# Side-chain edits in a minibinder against a carrier domain

A protein surface that mixes nonpolar side chains with carboxylates poses a chemical problem: burying the former is favorable, but stripping water from the latter is costly. The site considered here was such a surface, on a carrier domain-containing protein from Planctomycetota, and the binder was a helical minibinder of 80 residues. All structures and binding outcomes were predicted computationally, and none was measured in an experiment.

Target sequence: MGLDMTAFVMEIEETFGISIPDKDYQDLDTVGALSDYVARQYRVAEPDDVWQTVRRITSEHFNIPPAEIKPTSRWGEDLQIY

Starting binder sequence: SEERHRLLRQLQRRFWHAILRLAKRYGVSRRLRKAAAKRLFAAALEINRALDAGEDVTEDEMIEVFSEAYDEIKRAFINQ

Predicted complex (target, then binder):
Amino acid sequence: MGLDMTAFVMEIEETFGISIPDKDYQDLDTVGALSDYVARQYRVAEPDDVWQTVRRITSEHFNIPPAEIKPTSRWGEDLQIY
Amino acid sequence: SEERHRLLRQLQRRFWHAILRLAKRYGVSRRLRKAAAKRLFAAALEINRALDAGEDVTEDEMIEVFSEAYDEIKRAFINQ
Repeated sequence: MGLDMTAFVMEIEETFGISIPDKDYQDLDTVGALSDYVARQYRVAEPDDVWQTVRRITSEHFNIPPAEIKPTSRWGEDLQIY
Repeated sequence: SEERHRLLRQLQRRFWHAILRLAKRYGVSRRLRKAAAKRLFAAALEINRALDAGEDVTEDEMIEVFSEAYDEIKRAFINQ
């Protein structure tokens, strides 16, 4: 996991007060998969509210317009985050 | 070195996950989680600057720096 990705995952974990073990994170290939994982752990908010927050953090952290980030967006292949 | 920077990131993640377990245990606010993240980042930055300057920072030395941050954070969580 690269430095930029480490900081991103930590921001997600801090925001929602959850832990994402590295072995679980490696299987979350899309932004939507990450959001779904977070929603299962952070049950205080509705899944759509979790999605909006995850999308916003992704957008801000990687400087990608929010409209370009979809649940099916793959980190590497679609967003060029390696 | 690339190997040392990779080790730094791995240790930072391990200590962060331990801190998140503490935060859950003590029921701390997001404000305290954010302060903890800042403190841990400062420790990581200290090590990263040393590595970028060409210093040979051993795994044990990295653990010592992160442990100091962890202990400070734990005390803050207990004293909230």

The starting design could not be placed reliably on the target. Each variant was compared with the parent sequence, meaning the best design up to that point, and its edits were kept only if it was predicted to bind better. Residues belong to the binder unless identified as the target's.

## Arg30 to Ala

Changing Arg30 to Ala, in helix 2, was disfavored by the calculation. The edit removed a long, positively charged side chain, but neither design had a dependable pose, so no contact could explain the loss.

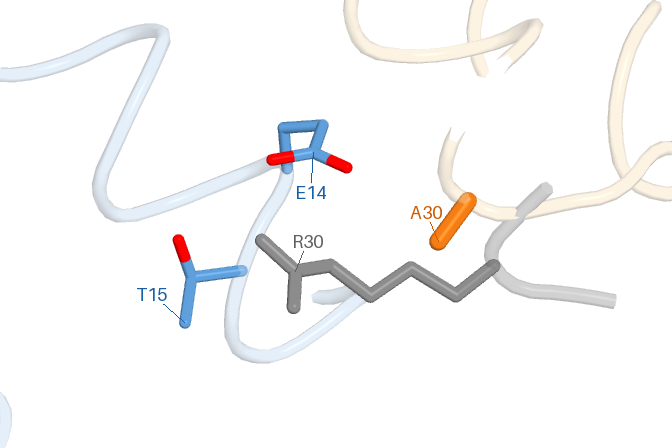
Arg30 to Ala near target Glu14 and Thr15, with the old side chain in gray, the new one in orange and target residues in blue. Only one of the repeated predictions is pictured each time, with dashes for its possible hydrogen bonds; the description keeps to bonds found in a majority of the models.

## Arg30 to His

Arg30 to His also gave a predicted loss. Histidine is polar, but shorter than arginine and mostly neutral. The binder's placement remained uncertain, leaving the cause open.

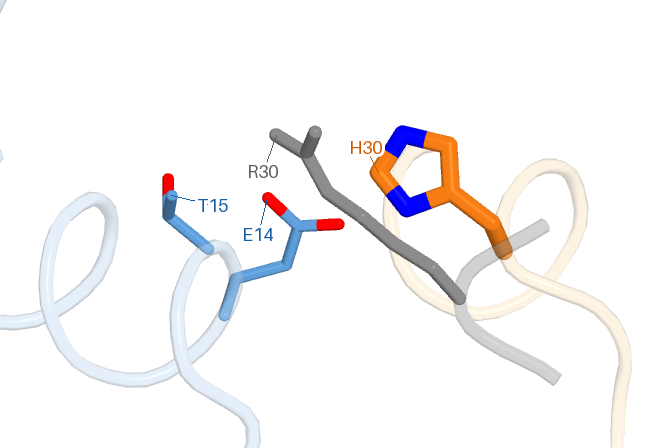
Arg30 to His, shown with target Glu14 and Thr15.

## Arg9 to Lys and Arg30 to Met

Combining Arg9 to Lys with Arg30 to Met produced a poorer predicted binder. Lysine preserved the charge in helix 1, whereas methionine removed it in helix 2. Again there was no trustworthy pose to interpret.

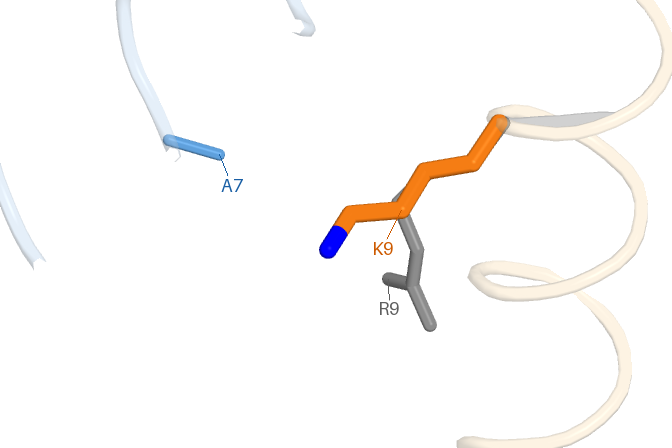
Arg9 to Lys near target Ala7, with the old binder superimposed on the new pose.

## Phe41 to Tyr, Ser67 to Arg and Ala76 to Glu

Phe41 to Tyr, Ser67 to Arg and Ala76 to Glu were together favored by the calculation, and all three entered the parent sequence. The binder now adopted a defined pose, yet neither Tyr41 in helix 2 nor the new charged residues in helix 3 touched the target consistently. Their contacts therefore did not explain the gain.

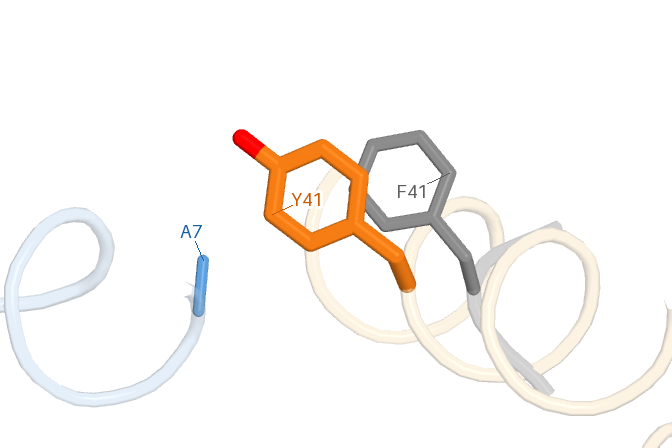
Phe41 to Tyr, shown with target Ala7.

## Gln12 to Leu

Gln12 to Leu gave a large predicted gain and was carried forward. Glutamine at this helix 1 position had rested against target Met10. Leucine reached both Thr6 and Met10 of the target, and Tyr41 gained contact with target Leu3. A hydrocarbon side chain probably suited the methionine and the threonine methyl group better than an amide, which is costly to bury without hydrogen bonds.

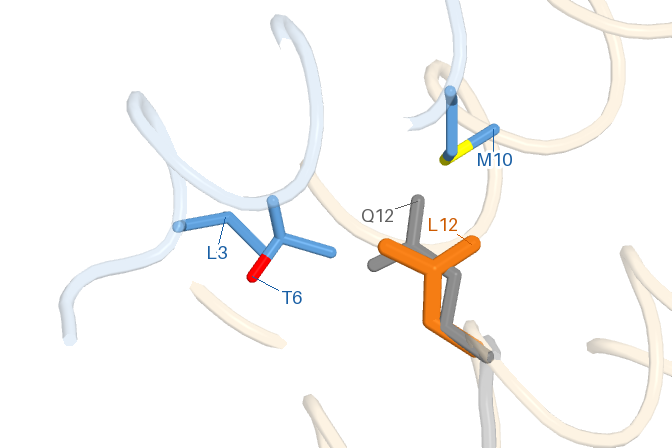
Gln12 to Leu among target Leu3, Thr6 and Met10.

## Arg9 to Tyr, Arg13 to Asn and Arg30 to Lys

With Arg9 to Tyr, Arg13 to Asn and Arg30 to Lys, the variant was predicted to bind far worse. Arg13 had formed salt bridges with target Glu13 and Asp22, touched target Thr6 and hydrogen-bonded to the backbone of target Ile20. Asparagine made only a hydrogen bond to target Asp22. Tyr9 lost the backbone hydrogen bond to target Met1, and Lys30 lost the polar links to target Glu14 and Thr15. Thinning this network plausibly caused the loss, though each edit's share was unknown.

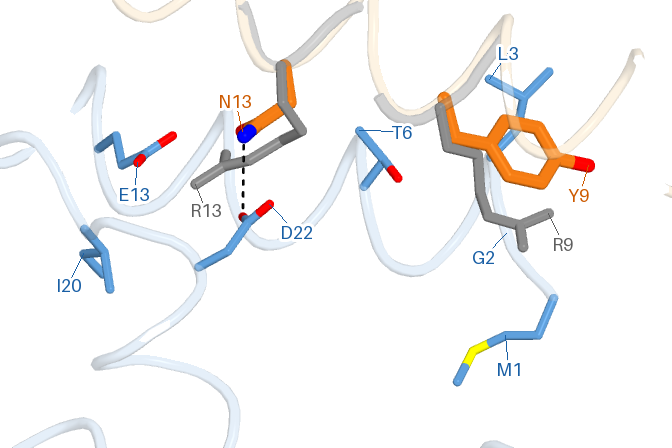
Arg9 to Tyr and Arg13 to Asn, with target residues including Met1, Glu13, Ile20 and Asp22.

## Arg13 to Thr, Trp16 to His and Arg30 to His

The calculation disfavored the combination of Arg13 to Thr, Trp16 to His and Arg30 to His. Thr13 only grazed target Thr6 and Asp22, and His30 touched target Glu14 without a salt bridge. His16 retained tryptophan's partners and added a hydrogen bond to target Glu14, which also paired with Arg33. These additions apparently did not offset the lost arginine interactions or the smaller ring.

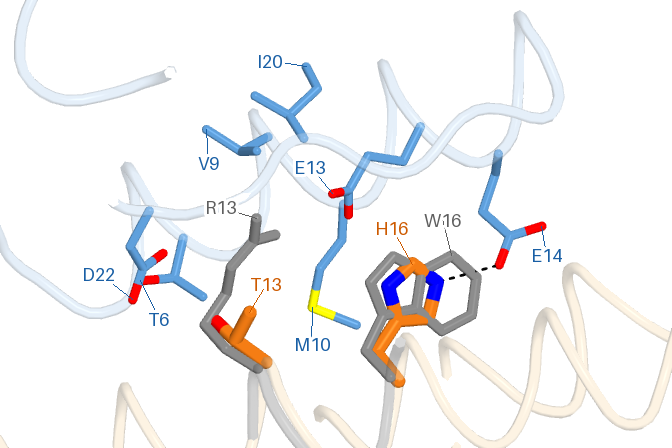
Trp16 to His and Arg13 to Thr, with target residues including Met10, Glu13, Glu14 and Asp22.

## Trp16 to Arg and Arg30 to Lys

Trp16 to Arg with Arg30 to Lys was predicted to destabilize the complex severely. Trp16 had covered target Met10 and Glu14 while hydrogen-bonding to target Glu13, and Arg30 had engaged target Glu14 and Thr15. The variant had no reliable pose. Extra positive charge may have been a poor substitute for the broad indole ring, even beside acidic residues, but that edit was not tested alone.

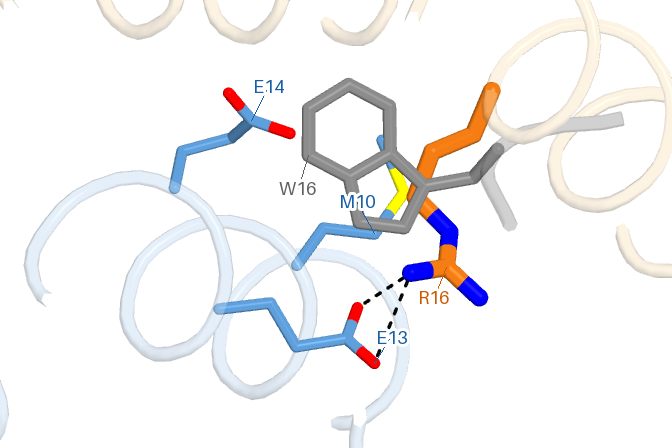
Trp16 to Arg beside target Met10, Glu13 and Glu14.

## His17 to Trp, Leu20 to Gln and Lys24 to Glu

A large predicted loss followed His17 to Trp, Leu20 to Gln and Lys24 to Glu, all in helix 1. Trp17 lacked histidine's hydrogen bond to target Glu13. Leu20 had lain against target Glu13 and Ser19, whereas glutamine merely brushed target Glu14. Position 24 made no persistent contact in either form, although reversing its charge could have weakened attraction to the acidic target.

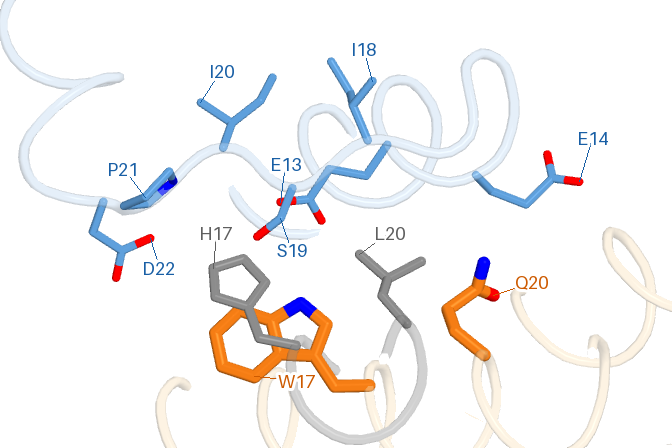
His17 to Trp and Leu20 to Gln, with target residues including Glu13, Glu14 and Ser19.

## Arg9 to Phe and Leu20 to Gln

The variant carrying Arg9 to Phe and Leu20 to Gln was a poorer predicted binder. Phe9 stayed against the target's first three residues but could not hydrogen-bond to target Met1. Gln20 exchanged leucine's packing for hydrogen bonds to target Ser19 and the backbone of target Ile18, while Arg33 replaced Arg30 in the salt bridge to target Glu14. The new bonds may have done little more than replace bonds to water.

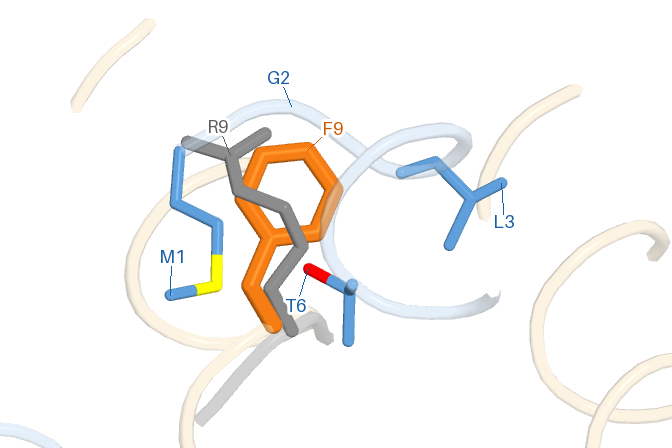
Arg9 to Phe near target Met1, Gly2, Leu3 and Thr6.

## Leu20 to Tyr, Lys34 to Leu and Tyr41 to Gly

Together, Leu20 to Tyr, Lys34 to Leu and Tyr41 to Gly were strongly disfavored by the calculation. The pose became uncertain. All three original residues had touched the target: Leu20 at target Glu13 and Ser19, Lys34 at target Glu14, and Tyr41 at target Leu3 and Ala7. Any of these changes could have mattered, and glycine may also have weakened helix 2.

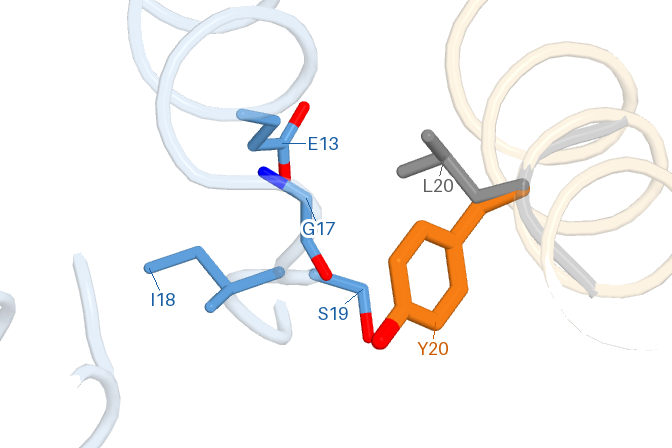
Leu20 to Tyr near target Glu13, Gly17, Ile18 and Ser19, with the variant superimposed on the earlier design's pose.

## His5 to Leu and Arg6 to Glu

His5 to Leu with Arg6 to Glu was predicted to stabilize the complex, and both edits joined the parent sequence. Neither helix 1 position had made a lasting contact before. Leu5 now met target Leu3, while Glu6 still had no steady target partner. Arg9 shifted from target Leu3 to target Thr6 and formed a salt bridge with target Asp22, as Arg30 lost its polar links to target Glu14 and Thr15. Either the leucine contact or the repositioned Arg9 could have supplied the gain.

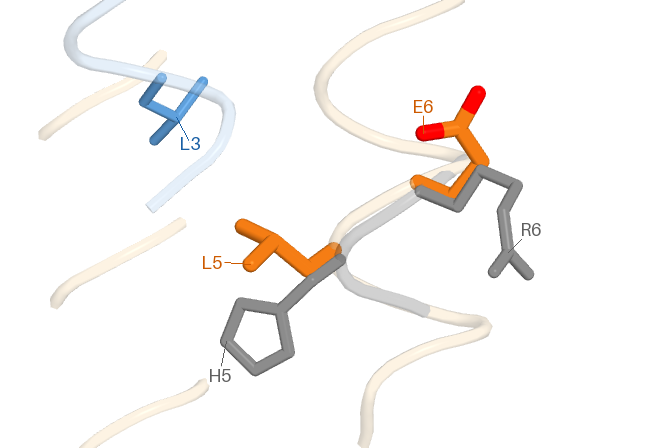
His5 to Leu and Arg6 to Glu, shown with target Leu3.

## Leu20 to Ser, Ala37 to Met and Asn48 to Val

Leu20 to Ser, Ala37 to Met and Asn48 to Val yielded a much poorer predicted binder. Serine lost leucine's contacts with target Glu13 and Ser19, Val48 scarcely reached target Leu3, and Arg33 lost its backbone hydrogen bonds to target Glu14 and Thr15. Met37 lay against target Met10 and Glu11 instead of target Glu14, which evidently did not compensate.

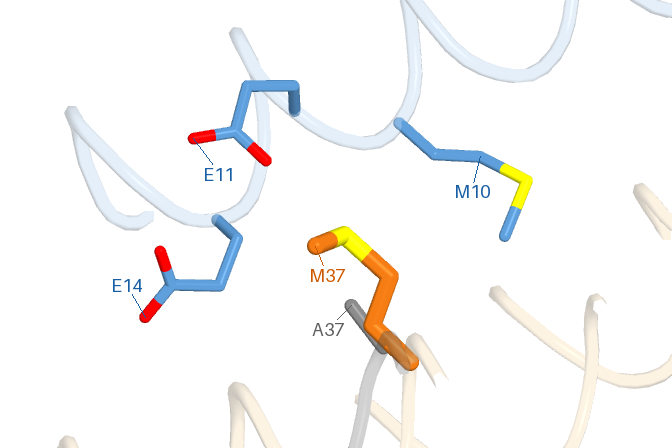
Ala37 to Met beside target Met10, Glu11 and Glu14.

## Ala37 to Leu and Tyr41 to Met

Ala37 to Leu with Tyr41 to Met left predicted binding about the same and was not retained. Both new side chains reached target Met10, and Arg30 and Arg33 formed salt bridges with target Glu14. However, position 41 lost its packing and backbone hydrogen bond with target Leu3, and Leu5, Leu12 and Leu20 each gave up some packing. The changes appeared to cancel.

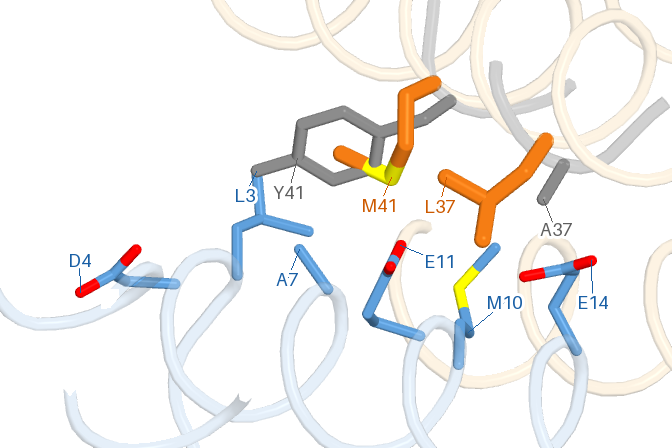
Tyr41 to Met and Ala37 to Leu, with target residues including Leu3, Ala7, Met10 and Glu14.

## Leu20 to Thr, Lys24 to His and Asn48 to Gln

Introducing Leu20 to Thr, Lys24 to His and Asn48 to Gln caused a large predicted loss. Gln48 preserved contact with target Leu3, and position 24 still had no regular partner. Thr20 lost leucine's packing, while His17 and Arg33 lost hydrogen bonds to target Glu13 and the target Glu14 backbone, respectively. The contacts pointed toward position 20 without isolating it.

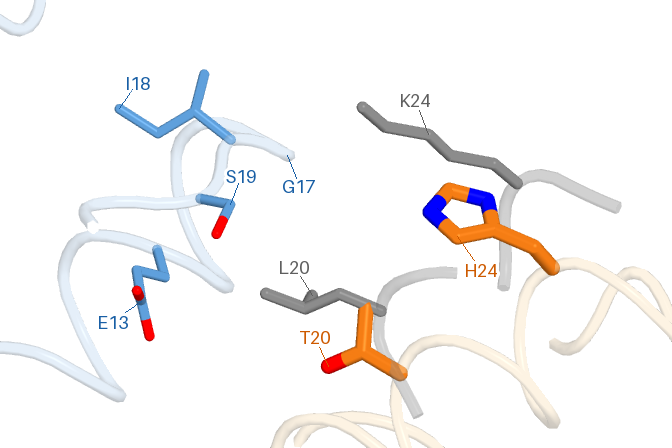
Leu20 to Thr and Lys24 to His, shown with target Glu13, Gly17, Ile18 and Ser19.

## Leu5 to Val

Leu5 to Val was essentially neutral in the calculation, so leucine stayed. The shorter valine no longer held contact with target Leu3, while Arg30 regained its links to target Glu14 and Thr15. The Leu5 contact thus seemed either minor or readily compensated.

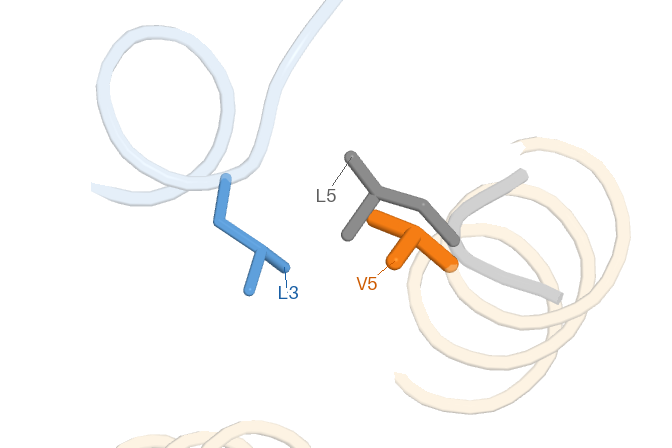
Leu5 to Val, shown with target Leu3.

## Arg9 to Tyr

With Arg9 to Tyr alone, the variant was predicted to bind worse. Arginine had touched target Thr6 and paired with target Asp22, whereas tyrosine lay on target Met1, Gly2 and Leu3. Target Leu3 also lost its contact with Leu5 and its hydrogen bond from Tyr41, although Arg30 recovered its polar links. Aromatic packing probably could not replace arginine's charge and hydrogen bonding, consistent with the earlier variants carrying a ring here.

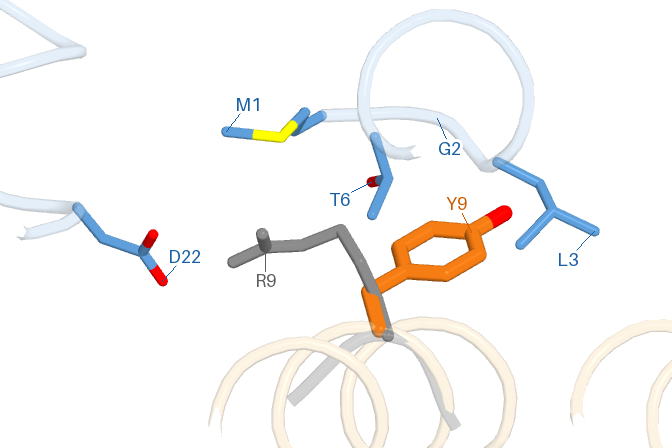
Arg9 to Tyr among target Met1, Gly2, Leu3, Thr6 and Asp22.

## Leu20 to Val

Leu20 to Val was predicted to destabilize the complex greatly. Valine lost contact with target Glu13 and Ser19, and Arg33 lost both its backbone hydrogen bonds and its contact with target Gly17. Because valine is also nonpolar, leucine's reach and shape probably mattered, perhaps along with its stronger preference for helices. Every other variant that replaced Leu20 had also been disfavored.

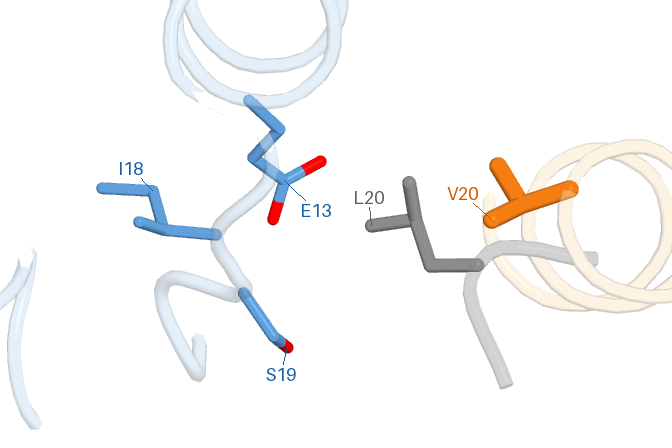
Leu20 to Val near target Glu13, Ile18 and Ser19.

## The final design and the target's preferences

The best design combined His5 to Leu, Arg6 to Glu, Gln12 to Leu, Phe41 to Tyr, Ser67 to Arg and Ala76 to Glu. It was a far better predicted binder than the start, with a confidently modelled interface formed by helices 1 and 2.

Final binder sequence: SEERLELLRQLLRRFWHAILRLAKRYGVSRRLRKAAAKRLYAAALEINRALDAGEDVTEDEMIEVFREAYDEIKREFINQ

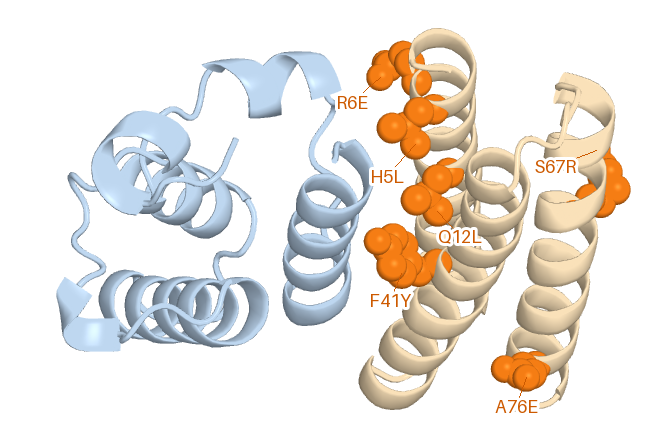
The final complex, with the target in pale blue, the binder in pale orange and side chains that differ from the start as orange spheres.

The predictions favored well-fitted nonpolar side chains flanked by arginines. Single edits gave the clearest support to leucine at position 12, over target Thr6 and Met10, leucine at position 20, against target Glu13 and Ser19, and arginine at position 9, paired with target Asp22. Combined edits suggested keeping Arg13 for target Glu13 and Asp22, the large Trp16 ring for target Met10 and Glu14, and His17 as a hydrogen-bond partner for target Glu13.

In helix 2, Arg33 bonded to the backbone of target Glu14 and Thr15, while Tyr41 and Asn48 joined Leu5 and Leu8 of helix 1 around target Leu3. The calculation tolerated valine at position 5, and leucine at 37 together with methionine at 41. Every variant lacking Arg30 was disfavored, although its shifting contacts left the reason unclear.

The predictions argued against shortening Leu20 or making it polar, placing a ring at position 9, and combinations that replaced Arg13 or Trp16. Variants that gained hydrogen bonds or positive charge while giving up these side chains were still poorer predicted binders.